Q: The target is an MD-2-related lipid-recognition domain-containing protein from Pentatominae.

Target sequence: MSHCKRLVTASFFPASVGSRSHRMGFAKAFLFLCLTVIVSSEPVQYKPCYYTGKSGKLCTVSDVKIEPCPEAAKNEPCKIKRGEYASIAFKYKIEYEPVEPLKTRAYWATVLADLPFVGMDTDLCKHTECPVVKNVDKQFNYTLDISKSFPAQKFDVKWKIWEEKAGPEKECCFMFKMKLV

Starting minibinder: MSEIEKKFLKYMLQILEAIKKTKNEKTQEKLAETFLYAQAGFLLYRYYNDQDFDADEEFTEEDKERFKKEIQ

Modelled complex:
Amino acid sequence: MSHCKRLVTASFFPASVGSRSHRMGFAKAFLFLCLTVIVSSEPVQYKPCYYTGKSGKLCTVSDVKIEPCPEAAKNEPCKIKRGEYASIAFKYKIEYEPVEPLKTRAYWATVLADLPFVGMDTDLCKHTECPVVKNVDKQFNYTLDISKSFPAQKFDVKWKIWEEKAGPEKECCFMFKMKLV
Amino acid sequence: MSEIEKKFLKYMLQILEAIKKTKNEKTQEKLAETFLYAQAGFLLYRYYNDQDFDADEEFTEEDKERFKKEIQ
């Protein structure tokens, strides 16, 4: 916690102090800047992948954030620029004792099938701190790079975490909309 | 469902089968791109020809099975 406060203070003071003519006090200005930053990081609208009898029972997902996504503040799908990087981050908690290896992947939810994103690194431990343990909160991060050749449309995207050796019924899954631009 | 819509779905199903058969990631990516463009055409056609179509509605697993049955 103390390192987070120092980083926030250093980041805001250099950028803000130079541009301000009125110095009310560092504590007040710091609080304003922290509150502004917090508002700008609104979570993306998402839901669990609900299948009859299987929804949400195997994991909890929260705090889904996509950068850049100013649209999240308006509860609108993120506009993802094709050919540019976009990051996704989320918190999750696996509600069973996982057996390695653990895999992760994003999928286009289409009219006929869940179509996997090609070229992803599917080793979960590359994107979260392992080991993953039952009922322990974890942070996931991934950087997406979607080709300029893809269609500029709204899509439903599913993000999954599962055990390589288990059947598909033992998966953590959530979904969200994205608009490719 | 119109015959044009069924042709889109049959084409998309053929692309999906081709994705399953290839191991080359670059080819898989191009097939996935092609599939998504075919879906775009399918959805665009429905938007202009179906007064109650909602392009923002997600496809349920039941919808997917229904579409597959209609083109078998």

A: All structures and outcomes here are computed predictions about the interface, not measurements.

Q: The first mutant has lysine in place of Leu13, which grazes target Leu112, and arginine in place of Lys64, which meets target Val111 through Ala113 and forms a salt bridge with Asp114. How would you describe the impact on binding?

A: Positive, the predictions say, so this becomes the parent sequence. Lys13 stays peripheral. Arg64 keeps the salt bridge and adds hydrogen bonds to the target's Thr110 and Ala113 backbone. These may explain the gain, though neither substitution is tested alone.

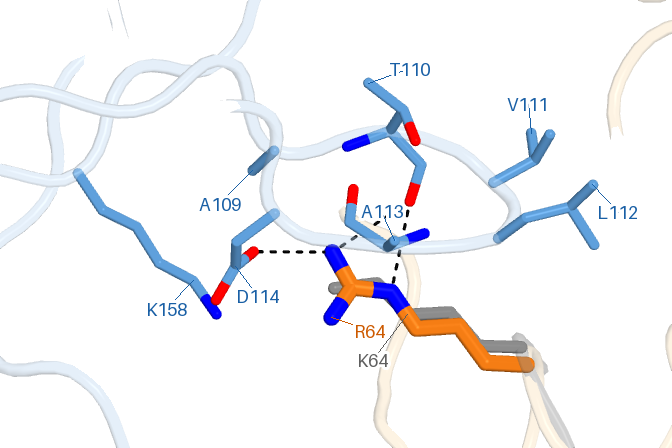
Arginine in place of Lys64 near target Thr110, Ala113 and Asp114, with the old side chain gray, the new orange and the target blue. In every panel, a dashed line is a polar contact in that particular model; the description keeps to bonds found in a majority of the models.

Q: Next come glutamine in place of Glu25, beside target Val118, and tyrosine in place of Glu58, a loop residue paired with target Lys47. Is affinity left intact?

A: No, predicted affinity drops, and the parent stays. Gln25 additionally reaches Gly119, and Tyr58 makes a backbone hydrogen bond with target Lys154. However, the Lys47 salt bridge disappears, as does binder Asp56's with Lys154, so lost charge pairing is a plausible cause.

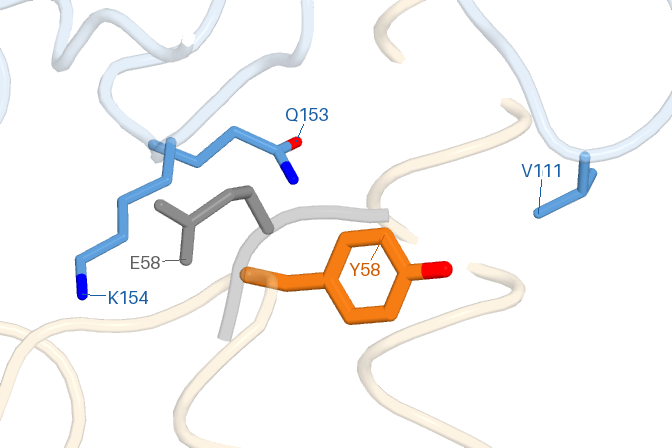
Tyrosine in place of Glu58 near target Lys154, with the old binder laid onto the new pose.

Q: Briefly: arginine in place of the peripheral Lys13, plus isoleucine in place of Leu36, which nestles among target Trp108, Phe150, Pro151 and Phe155, and binding?

A: Impairs it greatly, as modelled, so both are dropped. Arg13 makes no lasting contact. Ile36 trades Trp108 for Leu115, and neighboring binder Tyr37 loses its hydrogen bond to target Ser149. Isoleucine branches nearer the backbone and may fit this hydrophobic patch poorly.

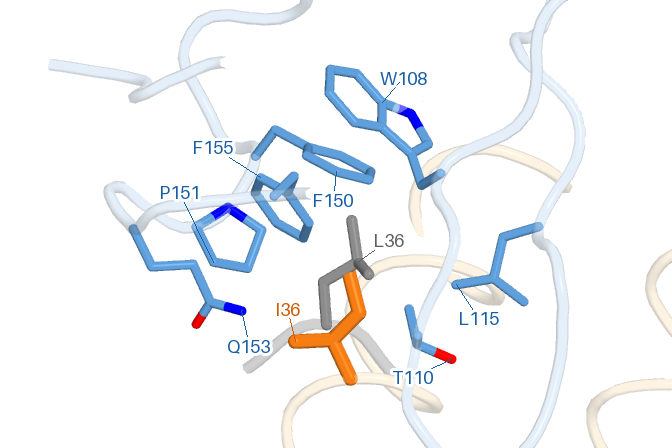
Isoleucine in place of Leu36 among target Trp108, Leu115, Phe150 and Phe155.

Q: What happens to affinity with glutamate in place of Thr60, a loop residue with no regular target partner?

A: Predicted affinity holds steady, and the parent is kept. Glu60 reaches target Tyr50, but binder Glu58 loses some contact with Lys47, perhaps an even trade.

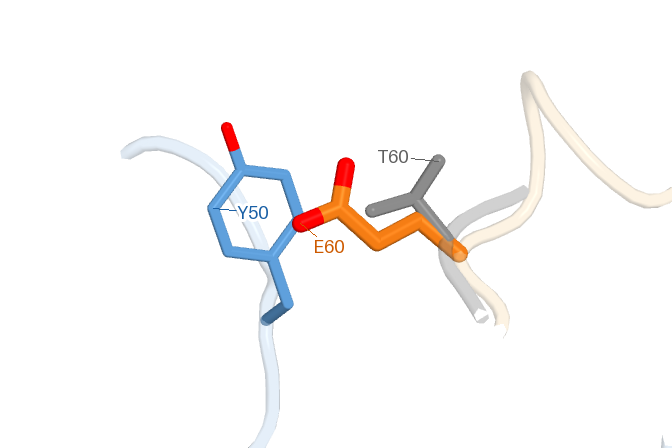
Glutamate in place of Thr60 beside target Tyr50.

Q: Take phenylalanine in place of Tyr37, which hydrogen-bonds to the target's Ser149 backbone, and aspartate in place of Glu57, which skims target Asp156. Tell me if they compromise binding.

A: No, modelled binding is intact, though neither is adopted. Phe37 loses the hydrogen bond but still lies against Phe150 and Pro151, suggesting the ring matters more than the hydroxyl. Asp57 remains marginal.

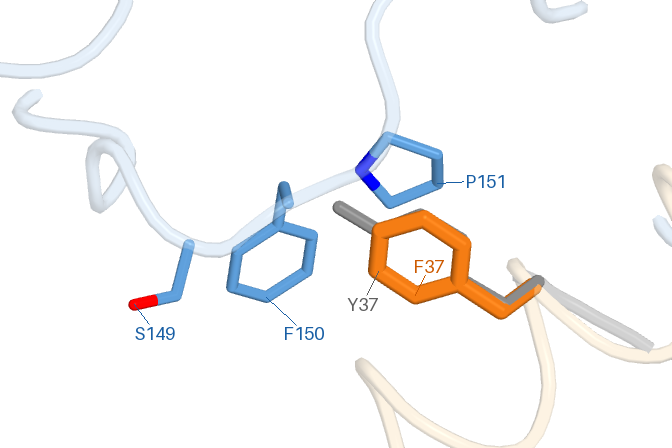
Phenylalanine in place of Tyr37 near target Ser149, Phe150 and Pro151.

Q: Now methionine in place of Glu29, which touches target Val118 and Phe150, and tyrosine in place of Arg64, the partner of target Asp114. In which direction do they push binding?

A: Downward in the prediction, so the parent stands. Met29 keeps the same neighbors. Tyr64 still bonds to the Thr110 backbone but lies toward target Tyr50, abandoning Ala113 and Asp114, which is probably costly.

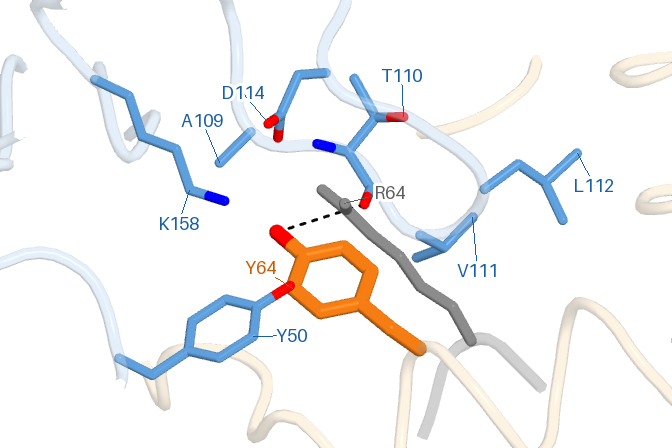
Tyrosine in place of Arg64 near target Tyr50, Thr110 and Asp114.

Q: How would you describe the impact of isoleucine in place of Ala32, a second-helix residue that only brushes target Leu115?

A: Positive, most likely, and this mutant becomes the parent sequence. Ile32 rests against Leu115 and Pro116, and binder Ile19 now meets Leu115 too. The larger hydrophobic side chain seems to fill space that alanine leaves empty, outweighing the contacts binder Leu9 and Leu16 lose with Leu112.

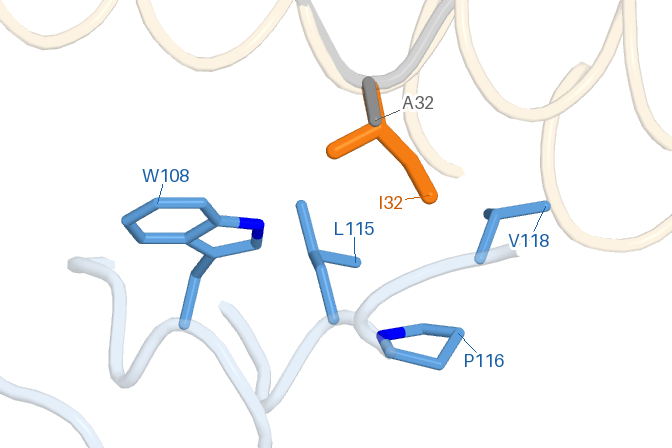
Isoleucine in place of Ala32 beside target Leu115 and Pro116.

Q: Consider isoleucine in place of Phe59, which covers target Thr110 and Val111, with valine in place of Ile71, which has no consistent partner. Is affinity left intact?

A: Yes, predicted affinity is intact, and the parent remains. Ile59 keeps those contacts and adds a backbone hydrogen bond to target Asp156, while Val71 just grazes Leu112. Binder Asp56 and Arg64 each give up a hydrogen bond, possibly offsetting any benefit.

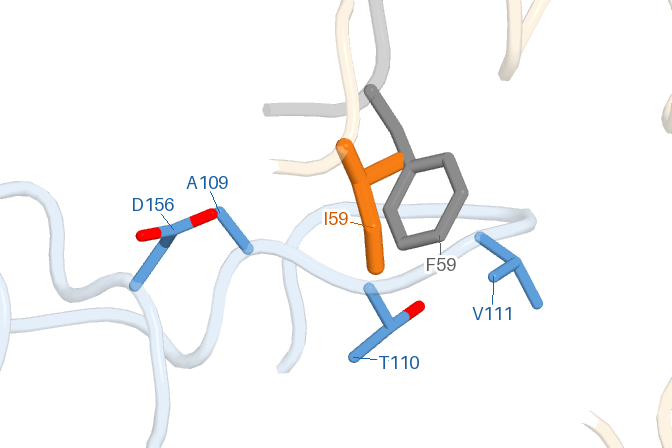
Isoleucine in place of Phe59 near target Thr110, Val111 and Asp156.

Q: Briefly: isoleucine in place of Phe59 again, now with tyrosine in place of Arg66, which sits clear of the target, and binding?

A: No effect is predicted, so neither is retained. Ile59 repeats its contacts, and Tyr66 engages the target no more than arginine does.

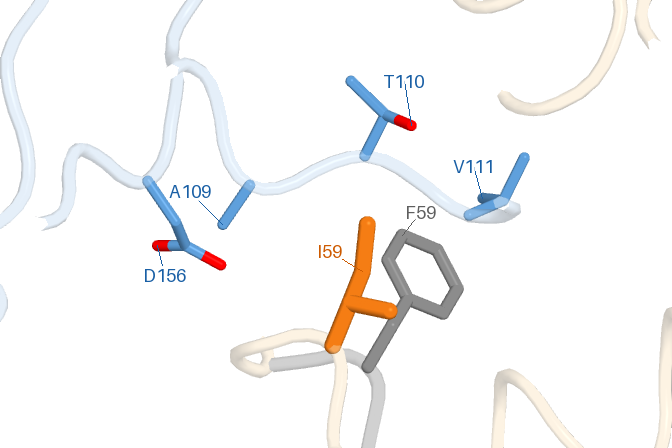
Isoleucine in place of Phe59 beside target Thr110 and Val111.

Q: What happens to affinity with aspartate in place of Glu25, next to target Val118, and glutamine in place of Arg64, which bridges to target Asp114?

A: Computed affinity holds steady, leaving the parent in place. Asp25 still touches Val118. Gln64 hydrogen-bonds to Asp114 and the Thr110 backbone. Positive charge thus looks optional here: glutamine and arginine both link these sites, whereas the original lysine and the tyrosine each bond to just one.

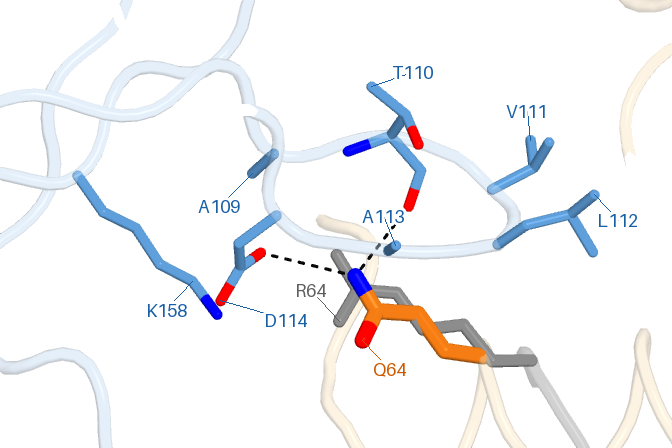
Glutamine in place of Arg64 near target Thr110 and Asp114.

Q: Tell me if binding is compromised by isoleucine in place of Leu36, at the target's Trp108 patch, together with glutamine in place of Ala40, which touches target Gln153.

A: Yes, predicted binding is compromised, and both are discarded. Gln40 gains a hydrogen bond to Gln153, but Ile36 again swaps Trp108 for Leu115, and binder Tyr37 loses packing with Phe150. Both Ile36 mutants suffer, implicating that substitution without isolating it.

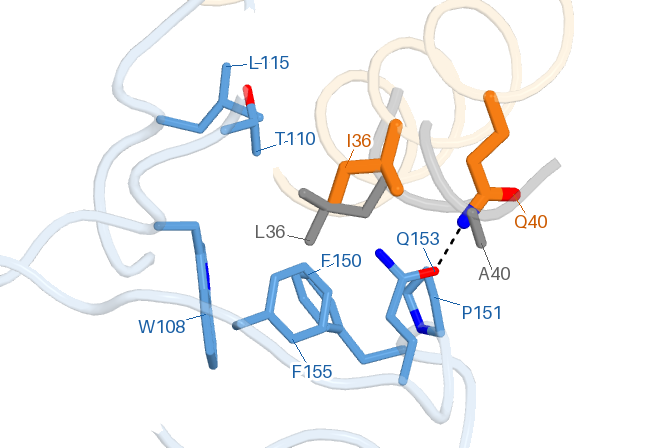
Isoleucine in place of Leu36 and glutamine in place of Ala40 near target Trp108, Phe150 and Gln153.

Q: In which direction does isoleucine in place of Phe59, over target Thr110 and Val111, push binding on its own?

A: Nowhere; modelled binding stays put, as does the parent. Ile59 preserves the packing and again bonds to Asp156 through its backbone, so an aromatic ring appears unnecessary.

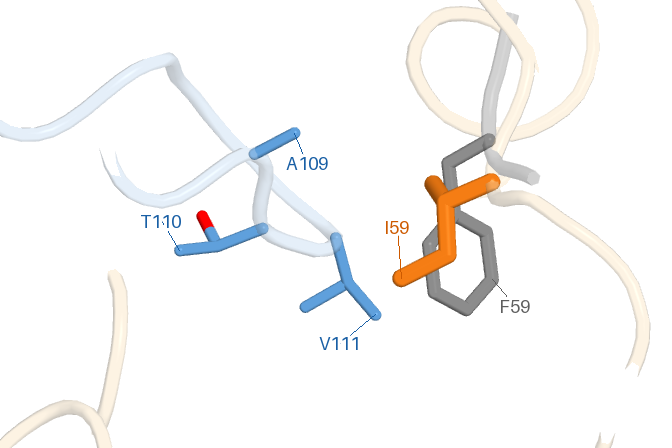
Isoleucine in place of Phe59 against target Thr110 and Val111.

Q: How would you describe the impact of lysine in place of binder Tyr47, which makes no sustained target contact?

A: Negligible, most likely, and it is not carried forward. The lysine finds no partner either.

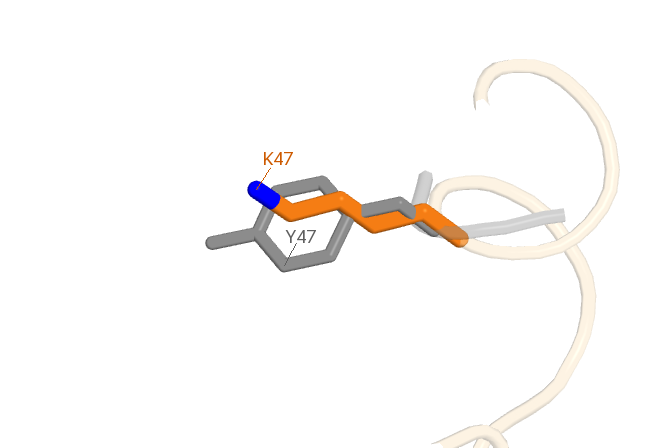
Lysine in place of binder Tyr47, with no target residue close enough to draw.

Q: Does arginine in place of Lys13, at the fringe of target Leu112, with isoleucine in place of Leu16, against target Ala113, leave affinity intact?

A: Yes, it is expected to be intact, and the parent continues. Ile16 shifts to Leu112, which Arg13 only skims. Arg13 being tolerated here points further to Ile36 as the cause of the earlier large loss.

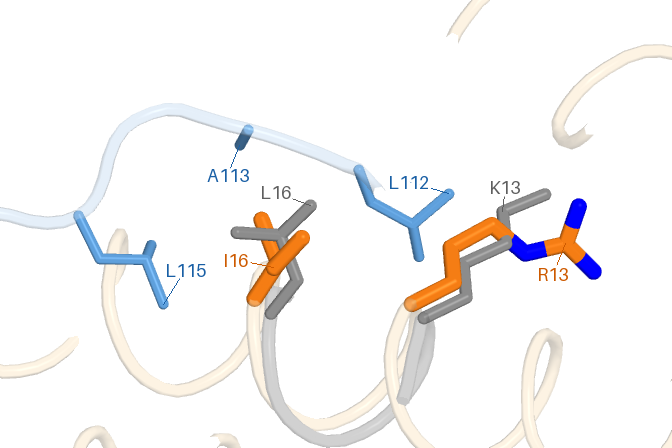
Isoleucine in place of Leu16 and arginine in place of Lys13 near target Leu112 and Ala113.

Q: Briefly: glutamine in place of Glu33, hydrogen-bonded to target Ser149, plus glycine in place of Glu62, which lacks a target partner, and binding?

A: No effect in the model, so the parent is unchanged. Gly62 stays out of contact. Gln33 still leans on Ser149 and Phe150 without the hydrogen bond, which therefore seems dispensable.

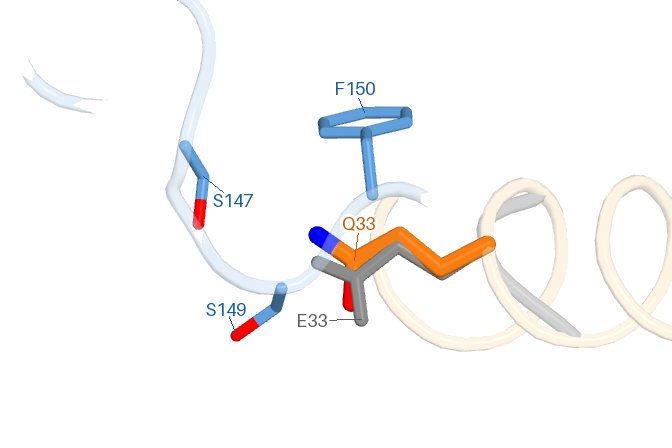
Glutamine in place of Glu33 near target Ser149 and Phe150.

Q: What happens to affinity with glycine in place of Ala40, beside target Gln153, and alanine in place of Asp63, which is out of contact?

A: It is predicted to hold steady, and neither is kept. Gly40 retains only a faint touch on Gln153 and Ala63 meets nothing, suggesting both positions contribute little.

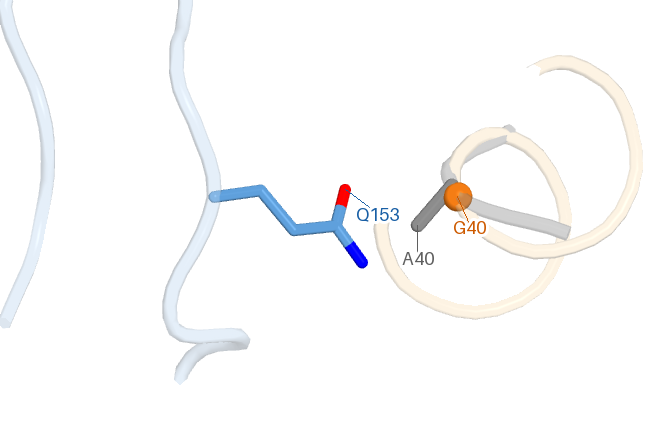
Glycine in place of Ala40 beside target Gln153.

Q: Tell me if binding is compromised by tyrosine in place of Glu25, next to target Val118, and proline in place of Ile32, against target Leu115 and Pro116.

A: Yes, severely, by prediction, so the parent stays. The binder shifts on the target: Tyr25 also reaches Ser147, and Pro32 leaves Leu115 and Pro116 for Phe150. Proline cannot donate a backbone hydrogen bond and probably distorts the helix, although tyrosine may share responsibility.

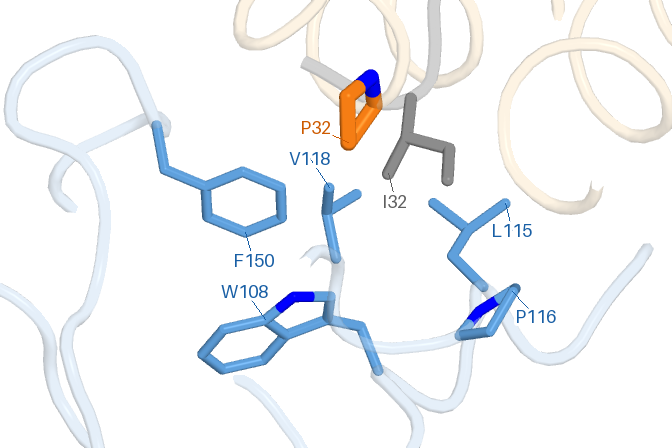
Proline in place of Ile32 near target Leu115, Pro116 and Phe150.

Q: Which design comes out best overall?

A: The one carrying Lys13, Arg64 and Ile32, which has a confidently modelled interface and is predicted to bind better than the start.

Its sequence is: MSEIEKKFLKYMKQILEAIKKTKNEKTQEKLIETFLYAQAGFLLYRYYNDQDFDADEEFTEEDRERFKKEIQ

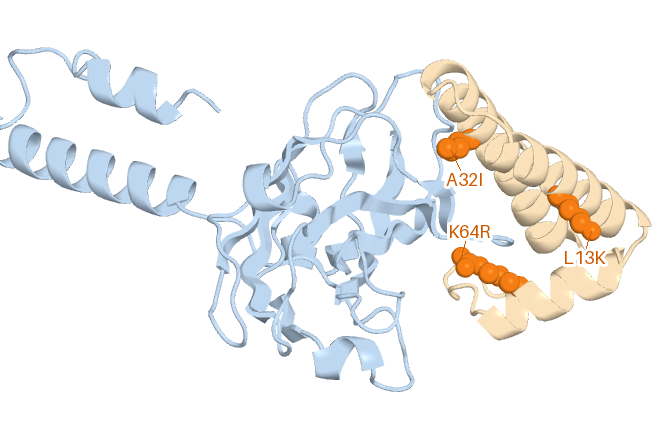
The final complex, with the target pale blue, the binder pale orange and side chains that differ from the start as orange spheres.

Q: What does this target want from a binder?

A: The predictions favor hydrophobic packing from the binder's second helix: isoleucine at 32 against target Leu115 and Pro116, leucine at 36 reaching Trp108, and an aromatic ring at 37 over Pro151. Binder Phe35 and Gln39 engage the target's loop around Val111, though they are never varied, and phenylalanine or isoleucine serves there at 59.

Around that core, they favor arginine or glutamine at binder position 64, linking the target's Thr110 backbone and Asp114, and acidic residues at 56 and 58 facing target Lys154 and Lys47. Proline at 32, isoleucine at 36 and tyrosine at 58 or 64 look best avoided, although each appears only alongside another substitution.